Designing a minibinder for a putative gamma-glutamylcyclotransferase

The target is a putative gamma-glutamylcyclotransferase from Microascaceae.

Target sequence: MSKPNGTERLRAVEDTTPTPEPNNSNGPFTSFFYGTLMAPEVLFSVIYGRKNPGKVFEDLHTFHPAILDNHARRVLAFADYPGVVPQEGESVQGVYVTGLTDANMERLDIFEGSEYVREKVKVRLLENGETRETEVYIYLHAEDLKEGEWDFEHFKKEKLALWSRE

Starting binder sequence: SFFEEVKEQMLEYLKKLAEKYPEEADEYKFWFIFVFRRLQRALQRGGENVSKEEIKAMLQEIIEAAEALEGEFNEELIELLKELLEKLQ

Co-folded model of the target and the binder:
Amino acid sequence: MSKPNGTERLRAVEDTTPTPEPNNSNGPFTSFFYGTLMAPEVLFSVIYGRKNPGKVFEDLHTFHPAILDNHARRVLAFADYPGVVPQEGESVQGVYVTGLTDANMERLDIFEGSEYVREKVKVRLLENGETRETEVYIYLHAEDLKEGEWDFEHFKKEKLALWSRE
Amino acid sequence: SFFEEVKEQMLEYLKKLAEKYPEEADEYKFWFIFVFRRLQRALQRGGENVSKEEIKAMLQEIIEAAEALEGEFNEELIELLKELLEKLQ
Repeated sequence: MSKPNGTERLRAVEDTTPTPEPNNSNGPFTSFFYGTLMAPEVLFSVIYGRKNPGKVFEDLHTFHPAILDNHARRVLAFADYPGVVPQEGESVQGVYVTGLTDANMERLDIFEGSEYVREKVKVRLLENGETRETEVYIYLHAEDLKEGEWDFEHFKKEKLALWSRE
Repeated sequence: SFFEEVKEQMLEYLKKLAEKYPEEADEYKFWFIFVFRRLQRALQRGGENVSKEEIKAMLQEIIEAAEALEGEFNEELIELLKELLEKLQ
């Protein structure tokens, strides 16, 4: 439903589509991924329906290690995927990904579903220290999170094959 | 188990739909990973005793997600899952 006064023109909160900002009015969009989507096979399965979509599609994207400050990545009990929440003084290393189309973002939003909300953030690129404005999927149910670091290398070694199975 | 039977049924639907709609076969992989994540979460919340209500909620979530997408694959997936939900009543 539209927000306040009117049927709402630009934006509605309920679908959490990001408010237009400098980098997202018509795309291509960017996102910061910190969990299973850091694995290209998982990302491409979500946005293209194929873990190996081919060079034409893969070349639309660039991948940049990056840091999201003042957030914490936490473990979900008994799940292979993590959640990130705001947390003063902690940082998350993940991947800043470019070249995402409207269609890619629609698939990502559907895939993440109601457990997450897309929020505007700034990340720092490891390669040059530059800041980028982008979006991150924030986990909505902090009570399900447990202390501890979510281990991406463990995910890749032990779980990725299950997630990327053809 | 009941949970495993529902899981196998859903995966079989996805395979049959990919064969039936080869121009939309990429939907198989999207739904596989979507479903896999939801099944894992349902198992974690219910442990070895995933309730019928949790399974129904997951199926409804898949239906709602598919309703947001287009294509014959997705339209028929919705029909199959609604029939499955009726059997679970």

All structures and binding effects here are computed, and none is measured experimentally.

The first trial applies D26S+F32L+F36V+L69E to the starting binder, our baseline. On its second helix, Asp26 forms a salt bridge with target Arg50, Phe32 touches target Arg165, and Phe36 meets target Leu162 and Trp163. Loop residue Leu69 rests against target Glu106, Arg107 and Ile110. The combination is predicted to be very harmful. Glu69 pairs with target Arg107, but Ser26 loses Arg50 and the binder shifts. The lost charge pair may contribute, although no replacement is tested alone.

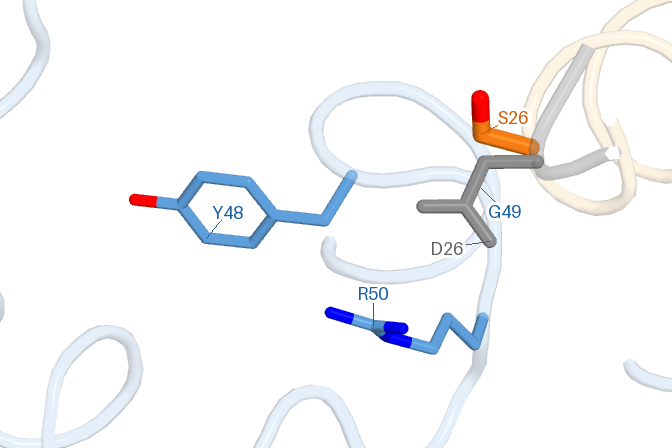
D26S near target Tyr48, Gly49 and Arg50, with the old side chain gray, the new one orange and the target's residues blue. In every panel, a dashed line is a polar contact in that particular model; the discussion ignores those that don't recur across predictions.

Trial 2 makes Q44V+E54I+A68K+L69F. Second-helix Gln44 touches target Phe78. On the third helix, Glu54 has no lasting contact and Ala68 grazes target Glu106 and Ile110, which Leu69 also meets. This set is predicted to be helpful and becomes the baseline. Val44 lies against target Leu76 and Asp144, Lys68 and Phe69 both touch Ile110, and Ile54 stays clear. Better nonpolar packing is plausible, but the credit cannot be divided.

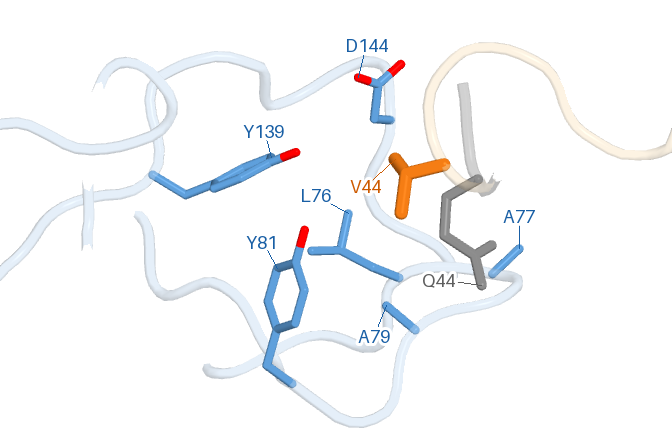
Q44V near target Leu76, Tyr139 and Asp144, with the old binder laid onto the new pose.

Trial 3 tests F36I+V44H+E61D+F69Y. Phe36 contacts target Trp163, Val44 meets Leu76 and Asp144, third-helix Glu61 brushes Gly113 and Ser114, and Phe69 covers Ile110. The prediction is a harmful change. Tyr69 gains contacts, including a hydrogen bond to target Arg107, while His44 keeps only Leu76. Binder Arg37 and Arg41 lose polar links, which may offset the gains.

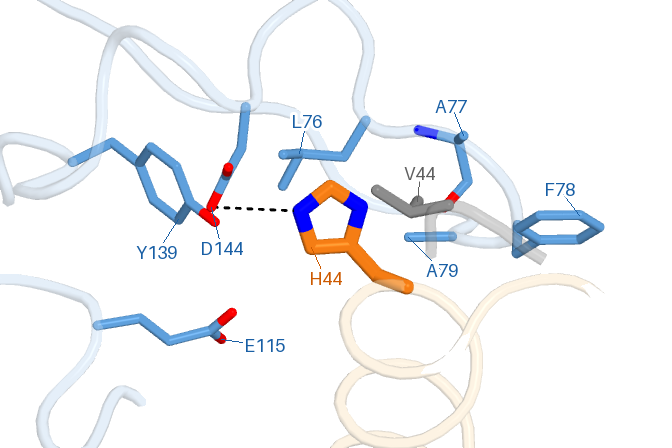
V44H near target Leu76, Phe78 and Asp144.

In trial 4, R45K replaces a second-helix arginine with no persistent target contact in the baseline. It is predicted to be harmless, and the baseline stays. Lys45 also makes no contact and preserves the charge. Binder Arg41 loses its salt bridges to target Glu115 and Asp144, suggesting that those exact pairings are dispensable.

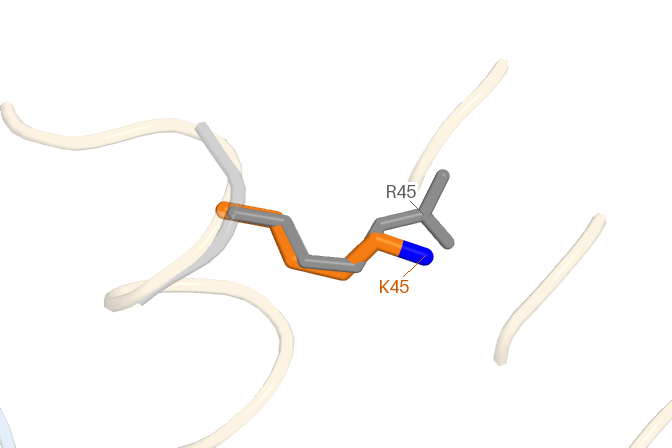
R45K, with no target residue close enough to draw.

Trial 5 combines D26K+I33E+R38A+R41G, all on the second helix. Asp26 pairs with target Arg50, and Ile33 nestles among Val42, Val46, Phe111 and Trp163. Arg38 hydrogen-bonds to the target backbone at Ile110 and Phe111, while Arg41 pairs with Glu115 and Asp144. Together they are predicted to be severely harmful, and no reliable binding arrangement emerges. Possible causes include burying a charge in a hydrophobic pocket and facing target Arg50 with another positive group.

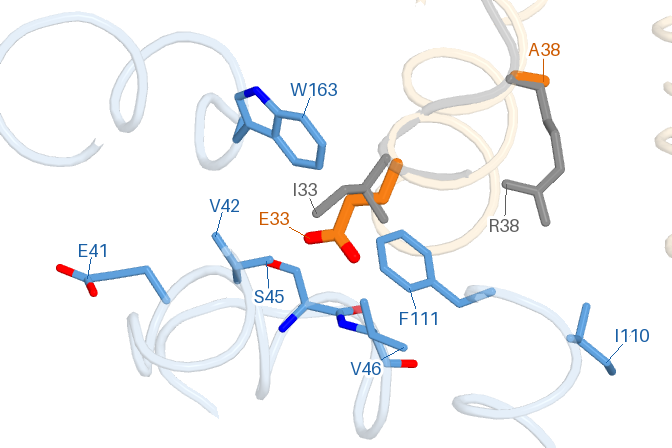
I33E+R38A near target Val46, Ile110, Phe111 and Trp163, with the variant laid onto the earlier design's pose.

Trial 6 introduces D26I+K29Y+I33T+V44I. Asp26, Ile33 and Val44 start with the contacts just described. Second-helix Lys29 pairs with target Glu166 and hydrogen-bonds to the backbone of Ser164 and Arg165. The replacements are predicted to be harmful. Ile44 touches more of the target, but Ile26 and Tyr29 lose the polar links, and Thr33 reaches neither target valine. Threonine is probably too small and polar for that pocket.

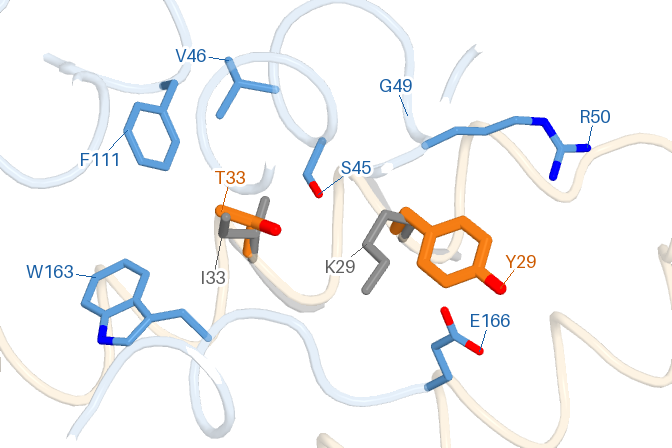
K29Y+I33T near target Val46, Phe111, Trp163 and Glu166.

Trial 7 makes the single replacement Q40L. This second-helix glutamine touches target Ala79 and hydrogen-bonds to both the backbone and side chain of Asp80. The swap is predicted to be very harmful, leaving the binder's placement uncertain. Leucine is similar in size but lacks the amide, so those hydrogen bonds probably anchor the helix.

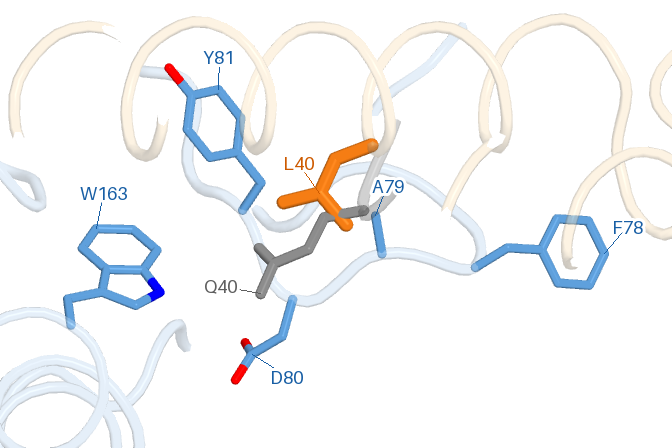
Q40L near target Ala79, Asp80 and Tyr81.

Trial 8 examines F30L, where second-helix Phe30 lies against target Val46 and Arg107. A harmful effect is predicted. Leu30 retains Arg107 but loses Val46, so the larger aromatic ring seems better able to span the two target helices.

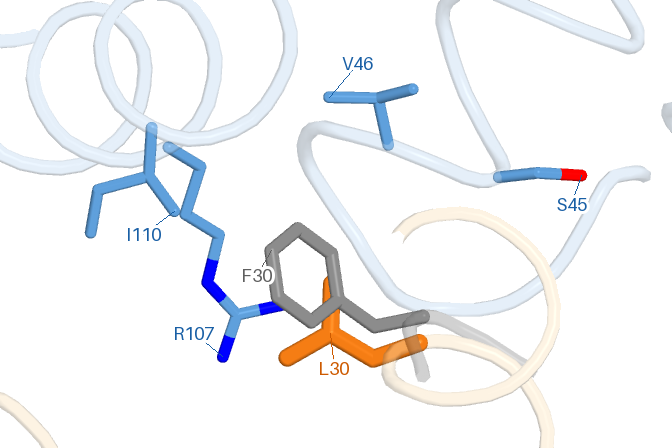
F30L near target Val46, Arg107 and Ile110.

Trial 9 applies K29L+F30R+R41N+L43Y along the second helix. Lys29 binds the target's tail, Phe30 spans Val46 and Arg107, Arg41 pairs with Glu115 and Asp144, and Leu43 touches Phe78. This group is predicted to be strongly harmful. The binder shifts, Leu29 makes no hydrogen bonds, and Asn41 keeps only target Glu115, while Tyr43 still meets Phe78. Arg30 sits close to target Arg107, where repulsion probably adds to the cost.

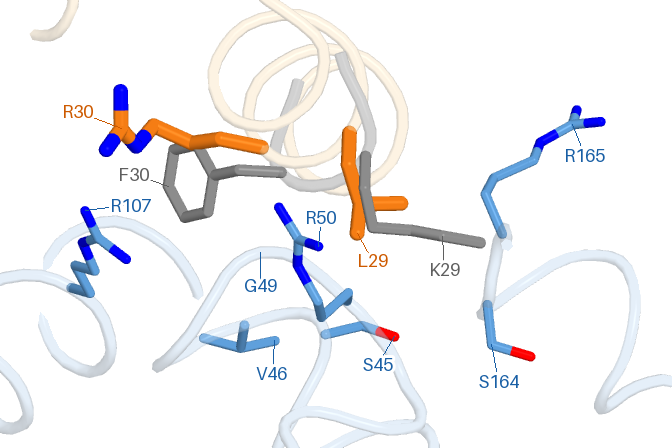
K29L+F30R near target Val46, Arg107 and Ser164.

Trial 10 makes Y28V+K29Q+F32L+R37E on the same helix. Tyr28 grazes target Glu166, Lys29 pairs with it, and Phe32 touches Arg165. Arg37 lies against target Tyr81, Phe111 and Trp163 and forms salt bridges with Glu112 and Glu115. The set is predicted to be harmless, leaving the baseline in place. Gln29 hydrogen-bonds to target Ser45 and the Ser164 backbone, and Glu37 keeps the aromatic contacts. Packing may matter more than charge at position 37, although a new salt bridge between binder Glu24 and target Arg9 could mask a loss.

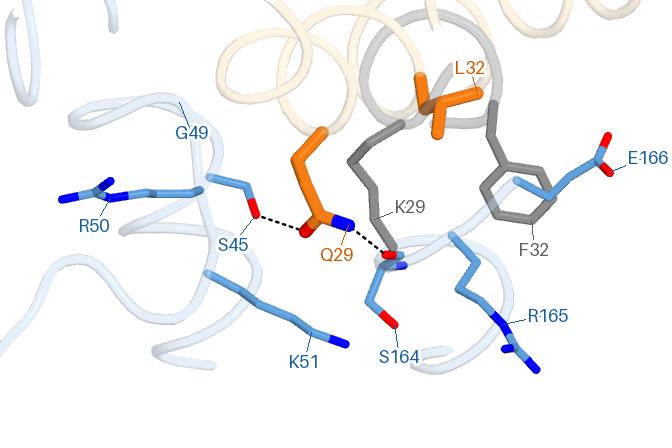
K29Q+F32L near target Ser45, Ser164 and Arg165.

Trial 11 tests F34V, whose second-helix phenylalanine contacts target Ile110 and Phe111. The replacement is predicted to be helpful and joins the baseline. Val34 touches only Ile110, but binder Phe30 and Trp31 now reach it too, and Phe36 regains target Leu162. The smaller side chain probably lets its neighbors settle against the surface.

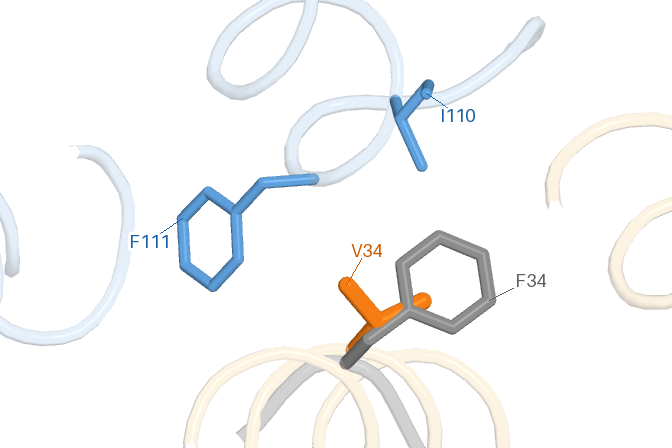
F34V near target Ile110 and Phe111.

Trial 12 combines E27L+R41P+A65V+F69G. Second-helix Glu27 and Arg41 pair with target Arg107 and Glu115, respectively, while third-helix Ala65 and loop Phe69 touch Ile110. The predicted effect is very harmful, with no dependable model of the complex. Proline may disrupt the binding helix, while the other replacements remove a charge pair and alter the packing around target Ile110.

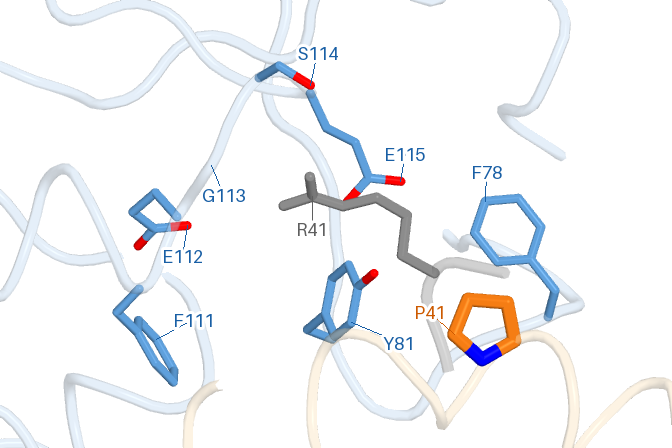
R41P near target Glu112, Ser114 and Glu115.

Trial 13 introduces K29E+F30L+R41E+K68M. Lys29 touches target Glu166, Phe30 meets Val46, Arg107 and Ile110, Arg41 pairs with Glu115, and Lys68 skims Glu106. These too are predicted to be very harmful, and the binder finds no convincing position. Both new glutamates would face acidic target residues, probably compounding the cost of F30L seen earlier.

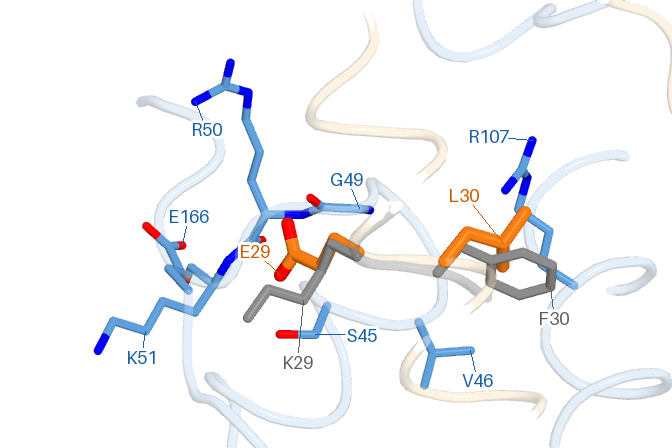
K29E+F30L near target Val46, Arg107 and Glu166, with the variant laid onto the earlier design's pose.

In trial 14, E70T changes a loop residue with no stable target contact. It is predicted to be harmless and is not carried forward. Thr70 likewise stays unengaged, which probably explains the tolerance.

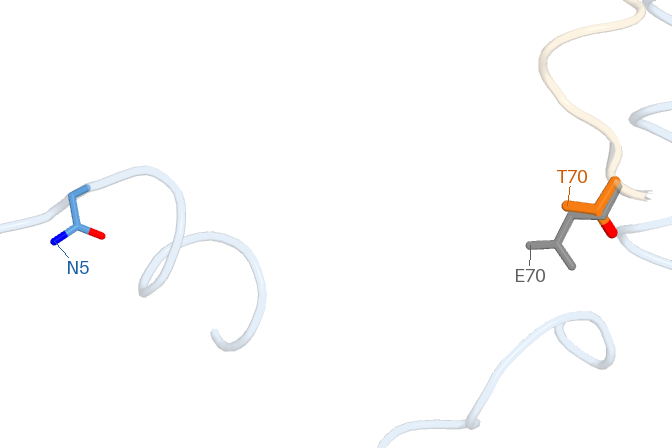
E70T with target Asn5.

Trial 15 makes D26L+F32L+V44Y+E70T. Asp26 pairs with target Arg50, Phe32 grazes Leu162, Val44 meets Leu76 and Asp144, and Glu70 is free. The combination is predicted to be highly harmful. Leu26 moves to target Tyr48 and Arg107, Tyr44 moves to Ala77 and Phe78, and binder Ile33 and Phe36 both lose Trp163. F32L and E70T appeared in harmless trials, so suspicion falls on positions 26 and 44.

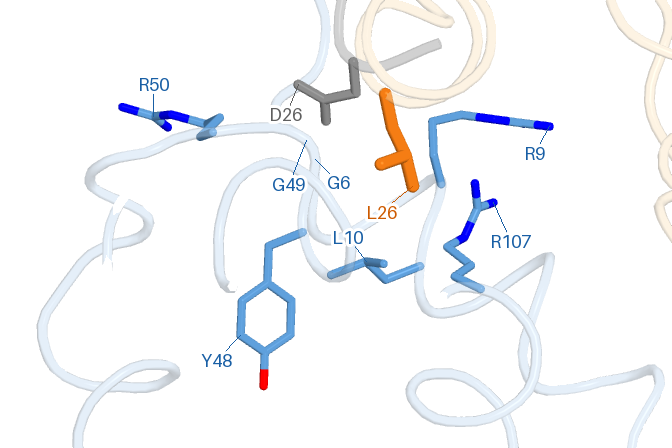
D26L near target Tyr48, Arg50 and Arg107.

The best design comes from trial 11 and carries F34V+Q44V+E54I+A68K+L69F. It is predicted to bind far better than the starting design, with a confidently modelled interface.

Final binder sequence: SFFEEVKEQMLEYLKKLAEKYPEEADEYKFWFIVVFRRLQRALVRGGENVSKEIIKAMLQEIIEAAEKFEGEFNEELIELLKELLEKLQ

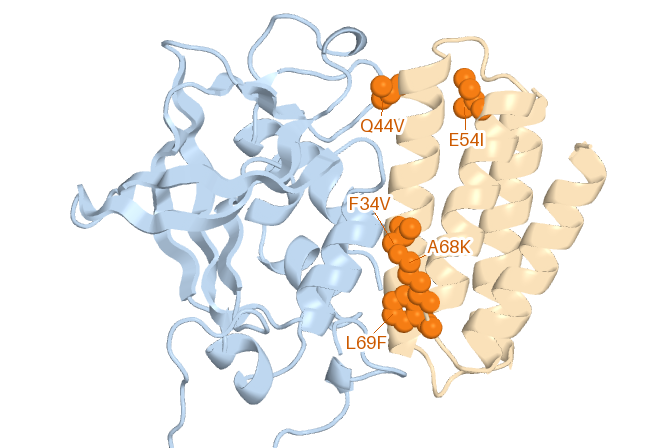
The final complex, with the target pale blue, the binder pale orange and side chains that differ from the start as orange spheres.

The predictions favor a binder whose second helix carries most of the interface. Single replacements give the clearest guidance: an aromatic ring at binder position 30 against target Val46 and Arg107, a compact valine at 34 against Ile110, and a hydrogen-bonding glutamine at 40 for Asp80. Positions 45 and 70 tolerate the changes tried.

Combined replacements suggest, less firmly, hydrophobic binder residues at 33 and 36 around target Trp163, valine at 44 by Leu76, and phenylalanine at 69 over Ile110. Around this core, the predictions favor aspartate at 26 for target Arg50, a long hydrogen-bond donor at 29 for the tail, and arginine at 41 near Glu115. They argue against polar groups at 33, leucine at 30 or 40, like charges facing each other, and proline or glycine within the binding helix.